Scientist: A phenylalanine sits amid a cluster of aromatic side chains at this site, on a glutathione S-transferase from Pleosporales. The target sequence is MTLHEIRLFHSPGSCSTAAHILLKESGLPFSTEVINVMQGFPAEFLHLNPKGRVPFLHMDGETITEMPAIMTAIAQLVPDKKFLGSTNLDIVRSYEWFNFLAGDLHAQGFFTFFRPHYFADDEATYDSIREKGRTKIYKCYAIIEEKLEGVHAVGSAFSAVDAYLLPFYRWGTANEFATKERYPKYTKLVENLAGMESVRAVCEAEGIDPMFGRRPQL

The starting minibinder, 69 residues long, is MEKFDFDKFDIDDLRELARRMPEPAKNQKKSEKELRRFMAEQLNGDNSEFYADDPAFMKEFREARKKAQ

Structure prediction before any mutation:
């Protein structure tokens, strides 16, 4: 048995929750460092990650960034867990999902919706740009709903893709894009995740609800 | 994780921050109480990542927070 030095730098309730879940489900010993992104990236950690962003994984002296790469690194440490699936095709499907979630939904959808200034200087165009982001988010959720055939995105057991789908569902509820009525299959997948002891433990540690990103109302 | 107390923020600073957030016209129609709740929902919640990468937003947020301290 090989012992690894594993430290996850994360922000509760962000996409980093997927990596936190995967580490908990792995059974590997690890530690976490919570970074409040609204307070800025701590200067003391810039030597570990010059990108100044979370999440990142510090593993045996290596810094690994980007959610798909982080989850792949974790999966490779525990190959018997089959976090990328059981077959060669399952691994390909995991990669397909990773690229779709990171590129289409996260970058083209949510970033466009929240950050129109990345695309234009003229504030008169910002609402139009935000609407393109909103349309993309709904299109991506419809694709997720159509592709899901059961409570696991890849194969017949828990995988890294299931963990990665959870934070996007939570952002969906937080921003009123997702409901049980709109996306019953996606909801079933996340309900199944919420029943897992590892997911409950991670959500408790992060102070989040596994399904609902909206904080309590007045 | 530390949460910000938006009851301590100057309302004019919060209205300026809201101009930089989705649906700015709708945000300006919010009452002071509604706007403070919205800020807590957005900046202490899951959406905070989206604002943390906006240098103009973060500059104004830090200035407003310093005044609130």
């Amino acid at each position: 048995m090989t012992l690894h030095e594993i430290r996850l730098f994360h922000s509760p309730g962000s996409c980093s929750t997927a990596a936190h879940i995967l580490l908990k489900e792995s059974g590997l010993p690890f530690s976490t460092e919570v970074i409040n992104v609204m307070q800025g990236f701590p200067a003391e950690f810039l030597h570990l990650n010059p990108k100044g962003r979370v999440p990142f994984l510090h593993m045996d002296g290596e810094t690994i960034t980007e959610m798909p790469a982080i989850m792949t690194a974790i999966a490779q440490l525990v190959p018997d867990k089959k976090f990328l699936g059981s077959t060669n095709l399952d691994i390909v499907r995991s990669y397909e999902w990773f690229n779709f979630l990171a590129g289409d939904l996260h970058a083209q959808g949510f970033f466009t919706f929240f950050r129109p200034h990345y695309f234009a200087d003229d504030e008169a165009t910002y609402d139009s740009i935000r609407e393109k982001g909103r349309t993309k988010i709904y299109k991506c959720y419809a694709i997720i709903e159509e592709k899901l055939e059961g409570v696991h995105a890849v194969g017949s057991a828990f995988s890294a893709v299931d963990a990665y789908l959870l934070p996007f569902y939570r952002w969906g509820t937080a921003n009123e894009f997702a409901t049980k009525e709109r996306y019953p299959k996606y909801t079933k997948l996340v309900e199944n995740l919420a029943g897992m002891e590892s997911v409950r433990a991670v959500c408790e540690a992060e102070g989040i609800d596994p399904m609902f990103g909206r904080r309590p109302q007045l | 994780m530390e949460k910000f107390d938006f009851d301590k923020f100057d309302i004019d600073d919060l209205r300026e921050l809201a101009r930089r957030m989705p649906e700015p016209a709708k945000n300006q129609k919010k009452s002071e109480k509604e706007l403070r709740r919205f800020m807590a929902e957005q900046l202490n919640g899951d959406n905070s990542e989206f604002y943390a990468d906006d240098p103009a937003f973060m500059k104004e947020f830090r200035e407003a927070r310093k005044k609130a301290q």

How do they meet?

Colleague: All structures here are predictions, and the binding outcomes are computed from them, not measured. That phenylalanine is the target's Phe114. The binder's fourth helix lies against it and reaches the target's Met38, Arg115 and Trp171, with binder loops making contacts on either side.

Scientist: Does replacing Arg19Gly and Asp54Glu in the binder leave binding unchanged?

Colleague: No, predicted binding drops sharply. Arg19, in the first helix, only grazes the target's Arg130, while Asp54, in a loop, hydrogen-bonds to the target's His117. The mutant has no reliable pose, so either the helix-loosening glycine or the longer acid could be responsible.

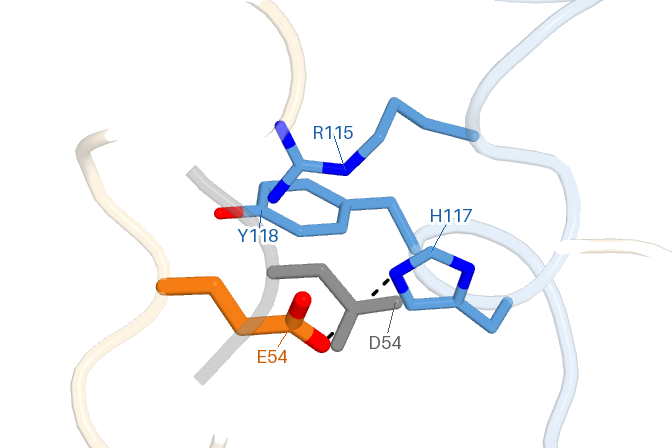
Asp54Glu near target Arg115, His117 and Tyr118, with the old side chain gray, the new one orange and target residues blue. In every panel, a dashed line is a polar contact in that particular model; a bond that most other predictions lack is treated as absent in the text.

Scientist: Can the Pro22Leu, Glu23Gly mutant out-bind the starting design?

Colleague: No, it roughly ties in the predictions and is not kept. These loop residues give up proline's packing on target Phe113, Phe114 and Arg130, and a salt bridge to target Arg134. New contacts elsewhere may compensate, including binder Arg19 against target Glu123.

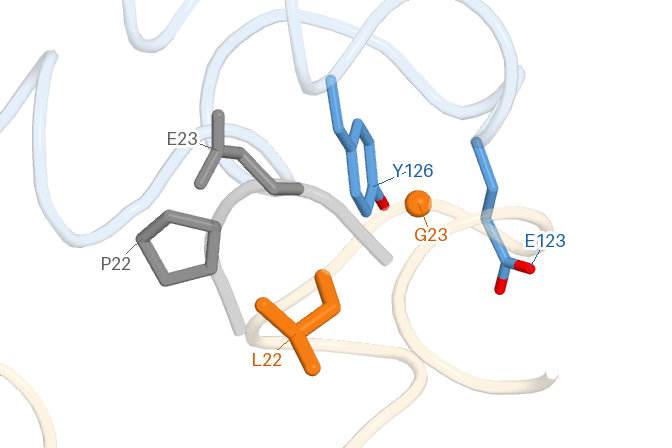
Pro22Leu and Glu23Gly near target Glu123 and Tyr126, with the old binder laid onto the new pose.

Scientist: Would Asn47Met with Ser48Ala tighten or loosen the grip?

Colleague: Tighten it, by prediction, and both carry forward. In the fourth helix, Met47 trades a hydrogen bond to target Asn175 for packing on target Trp171, while staying against Phe114. Ala48 rests on target Met38, as serine did. Nonpolar side chains plausibly suit this greasy surface, though neither replacement can be credited alone.

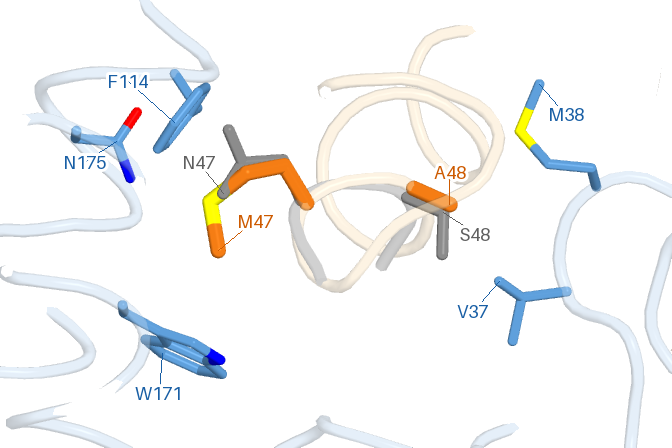
Asn47Met and Ser48Ala among target Val37, Met38, Phe114, Trp171 and Asn175.

Scientist: What do Tyr51Arg and Asp53Glu do to affinity?

Colleague: They greatly reduce predicted affinity relative to the best design so far. In that same helix, Tyr51 packs on target Phe114, and Asp53 bonds to target Arg115 and Tyr118. No dependable pose emerges for the mutant. Losing a ring and adding positive charge near Arg115 may hurt, as may lengthening the acid.

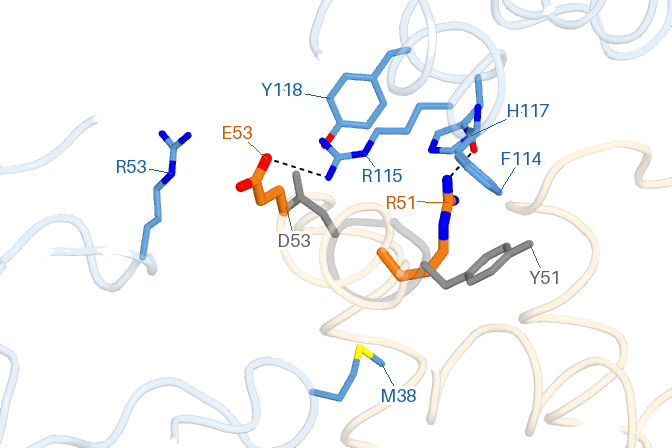
Tyr51Arg and Asp53Glu near target Arg53, Phe114, Arg115 and Tyr118.

Scientist: Is binding the same with Glu23Asp and Pro24His?

Colleague: No, computed binding goes up, and this becomes the best design so far. The shorter Asp23 keeps the salt bridge to target Arg134. At the start of the second helix, His24 packs on target Asp127 as proline did, but adds a hydrogen bond that proline cannot donate. That may explain the pair's gain.

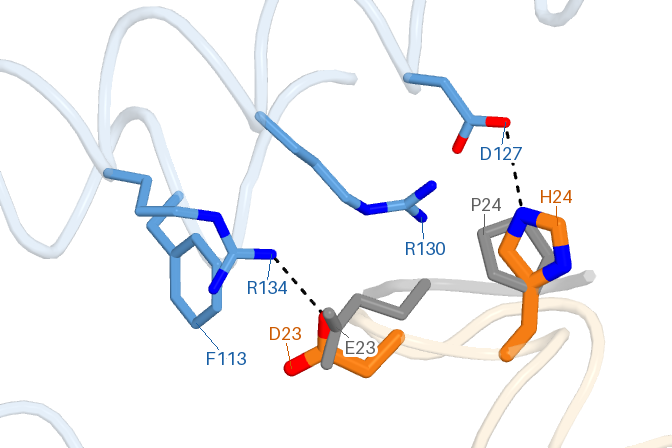
Glu23Asp and Pro24His beside target Asp127, Arg130 and Arg134.

Scientist: Can Glu49Phe with Phe50Glu beat that design?

Colleague: No, it is predicted to fall short. In the fourth helix, Phe50 nestles among target His106, Phe110, Phe111, Phe114 and Trp171. Of those, Glu50 keeps only Phe114, though it gains a salt bridge to target Arg115. Phe49 loses a backbone hydrogen bond to that arginine and makes little contact. The aromatic pocket seems to prefer a nonpolar occupant.

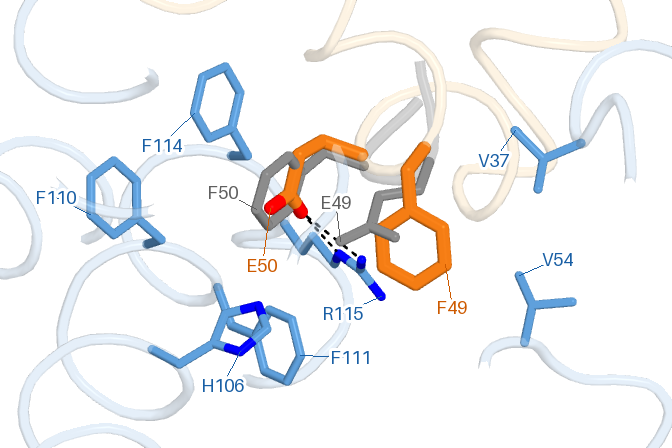
Glu49Phe and Phe50Glu near target His106, Phe110, Phe111, Phe114 and Arg115.

Scientist: Would Asp46Phe and Met58Ile make the hold firmer or looser?

Colleague: Looser, in the model. Asp46, in the loop before the fourth helix, forms a salt bridge with target Arg170 and packs on target Trp171. Phenylalanine loses both, touching target Ala174 and Gly213 instead. Ile58, in the fifth helix, still meets target Met38, so the missing charge is the likelier cause.

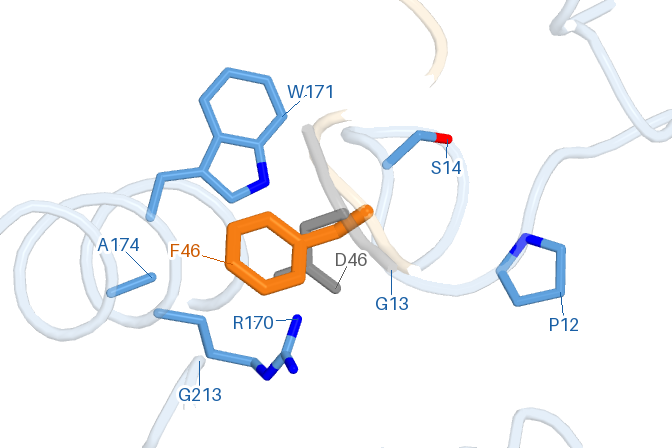
Asp46Phe near target Gly13, Arg170, Trp171, Ala174 and Gly213.

Scientist: How does affinity respond to Met1Lys and Asp53Trp?

Colleague: It is expected to fall. At the binder's tip, Met1 packs on target Val34 and Asn36, whereas lysine finds no lasting contact. Trp53 leans on target Gly52, Arg53 and Arg115, but lacks aspartate's hydrogen bonds to target His117 and Tyr118. Either loss could matter.

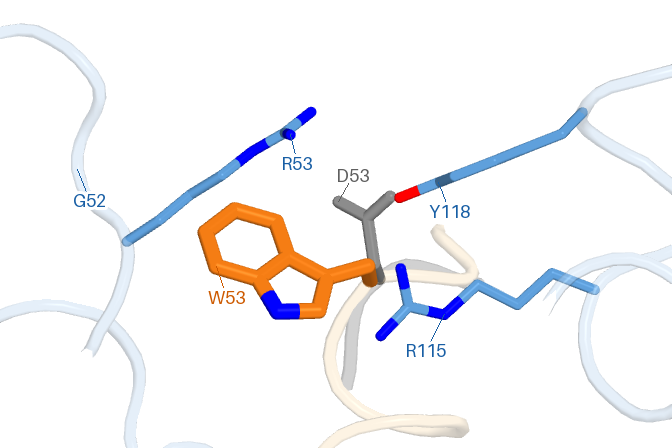
Asp53Trp beside target Gly52, Arg53, Arg115 and Tyr118.

Scientist: Do Asp23Gly and Asp54Asn leave binding as it is?

Colleague: No, modelled binding goes far down. Gly23 loses the salt bridge to target Arg134, while Asn54 still packs on target His117 and even hydrogen-bonds to it. The contacts don't explain so large a drop, especially as glycine at 23 appeared in an earlier tie.

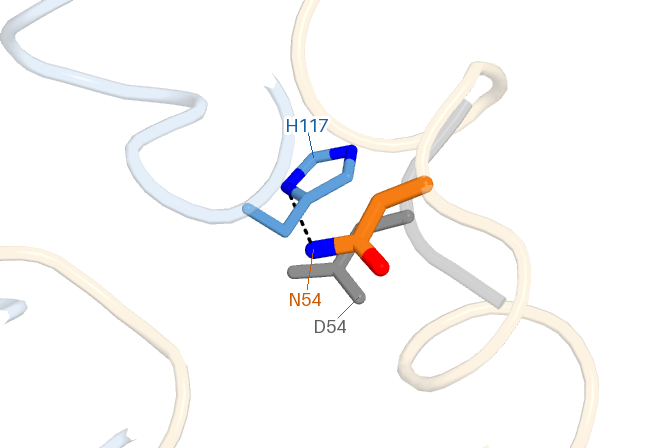
Asp54Asn beside target His117.

Scientist: Can the Glu2Gln, Phe50Leu mutant outdo the best design so far?

Colleague: No, the prediction is about level, so neither is kept. Leu50 loses target His106 and Phe110 but still packs on Phe111, Phe114 and Trp171. Gln2, in the opening loop, hydrogen-bonds to target Asn36 and Gln39. A sizable aliphatic side chain apparently serves in the pocket, although Gln2 could mask a cost.

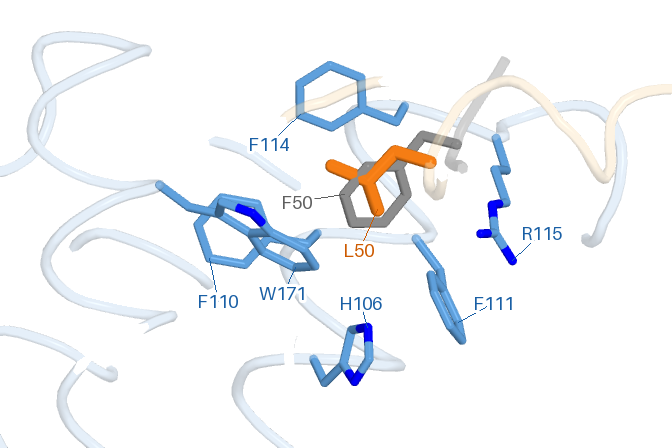
Phe50Leu among target His106, Phe110, Phe111, Phe114, Arg115 and Trp171.

Scientist: Would Gln42Asn with Asp46Glu strengthen or weaken the grip?

Colleague: Weaken it, the predictions say. Position 42, in the third helix, only brushes the target either way. Glu46 keeps the salt bridge to target Arg170 and adds a hydrogen bond to the backbone of target Arg214, so the contacts don't account for the decline. Perhaps aspartate's length matters as well as its charge.

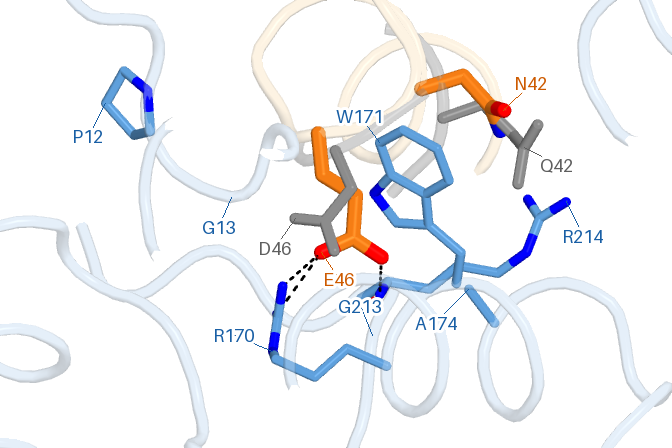
Gln42Asn and Asp46Glu near target Arg170, Trp171, Gly213 and Arg214.

Scientist: What happens to affinity with Pro22Leu and Asp54Ser?

Colleague: Predicted affinity falls steeply. Pro22 normally packs on target Phe113, Phe114 and Arg130, and Asp54 on target His117, but this mutant has no trustworthy pose. Leu22 featured in an earlier tie, whereas every mutant altering Asp54 fares far worse. That points to Asp54, perhaps as a short acid shaping its loop, though it never changes alone.

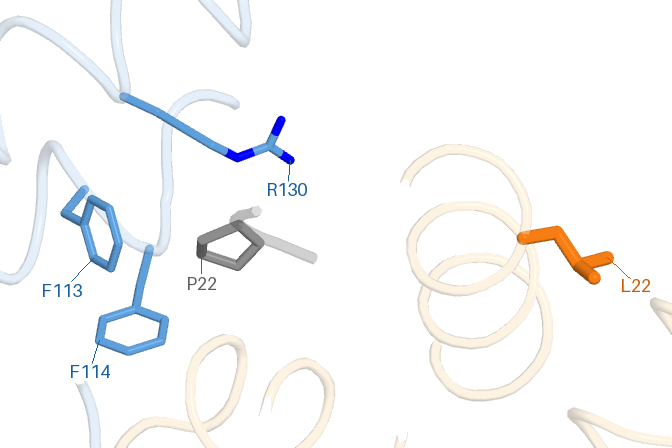
Pro22Leu near target Phe113, Phe114 and Arg130, with the mutant laid onto the earlier design's pose.

Scientist: Is binding unaffected by Lys3Leu and Ala25Lys?

Colleague: No, predicted binding rises, and both join the best design so far. Leu3, in the opening loop, just grazes target Arg215, and position 25, in the second helix, has no stable target contact before or after. Removing a positive charge near that arginine might help, but the contacts leave the gain unexplained.

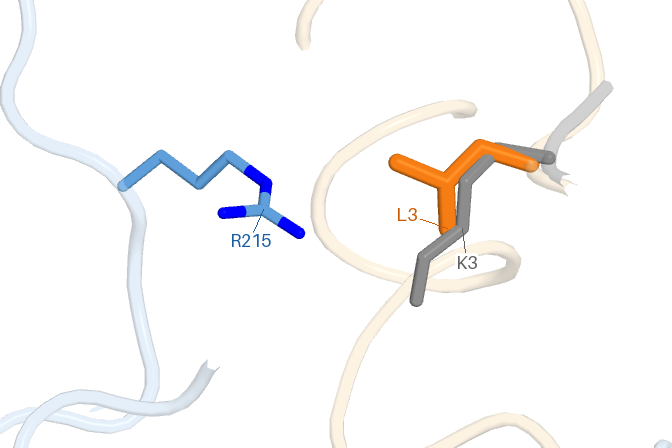
Lys3Leu near target Arg215.

Scientist: Can Glu41Arg with Ala56Lys bind more strongly still?

Colleague: No, it is computed to roughly tie, and is set aside. Lys56, in the fifth helix, gains a salt bridge to target Glu123. Arg41, in the third, brings positive charge near target Arg214 and Arg215, and binder Arg37 loses its contact with target Gln217. These effects may cancel, or simply be small.

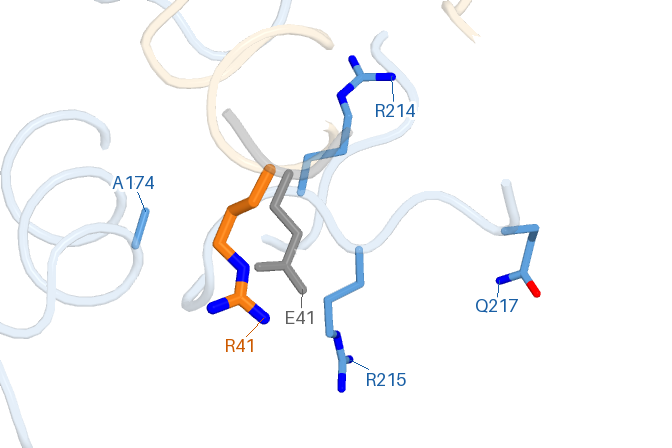
Glu41Arg near target Arg214, Arg215 and Gln217.

Scientist: Would Ala48Tyr and Phe50Ala tighten or loosen the hold?

Colleague: Loosen it greatly, according to the model. Tyr48 stays on target Met38, reaches Val37 and hydrogen-bonds to the backbone of target Pro12. Ala50, however, loses target His106, Phe110 and Trp171. An emptied pocket is the likely cause, though the bulky tyrosine may contribute.

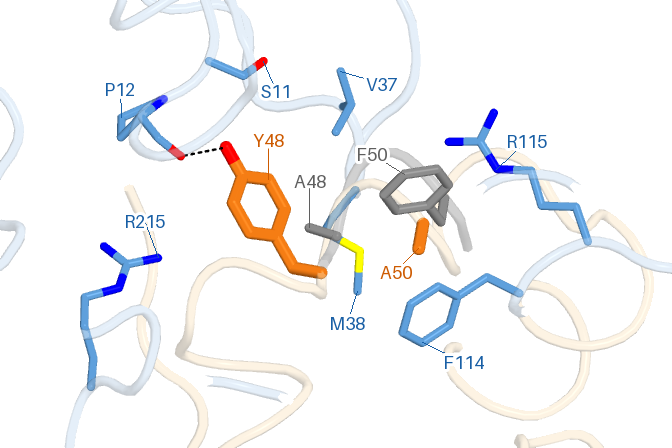
Ala48Tyr and Phe50Ala near target Pro12, Val37, Met38, Phe114 and Arg115.

Scientist: Which design comes out best overall?

Colleague: The one carrying Lys3Leu, Glu23Asp, Pro24His, Ala25Lys, Asn47Met and Ser48Ala. It is predicted to bind far better than the start, with a confidently modelled interface. Its sequence is MELFDFDKFDIDDLRELARRMPDHKKNQKKSEKELRRFMAEQLNGDMAEFYADDPAFMKEFREARKKAQ

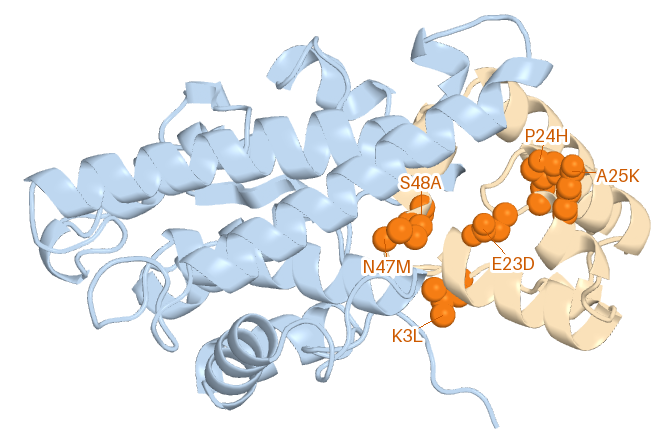
The final complex, with the target pale blue, the binder pale orange and side chains that differ from the start as orange spheres.

Scientist: So what does this target want from a binder?

Colleague: The predictions favor nonpolar packing bordered by short acids, with the caution that every replacement comes paired with another. Around the target's Phe114 and Trp171, they favor phenylalanine or leucine at binder position 50, alongside Met47 and Tyr51. The target's Met38 is covered by binder Ala48 and Ala52, plus the larger Phe4, Leu43, Met58 and Phe61, with Met1 nearby.

At the polar edges, they favor binder Asp46 facing target Arg170, Asp53 facing Arg115 and Tyr118, and Asp54 facing His117. Binder Asp23 and His24 complement target Arg134 and Asp127. They argue against a tiny or charged side chain at 50, and against replacing the aspartates at 46, 53 or 54, even with glutamate.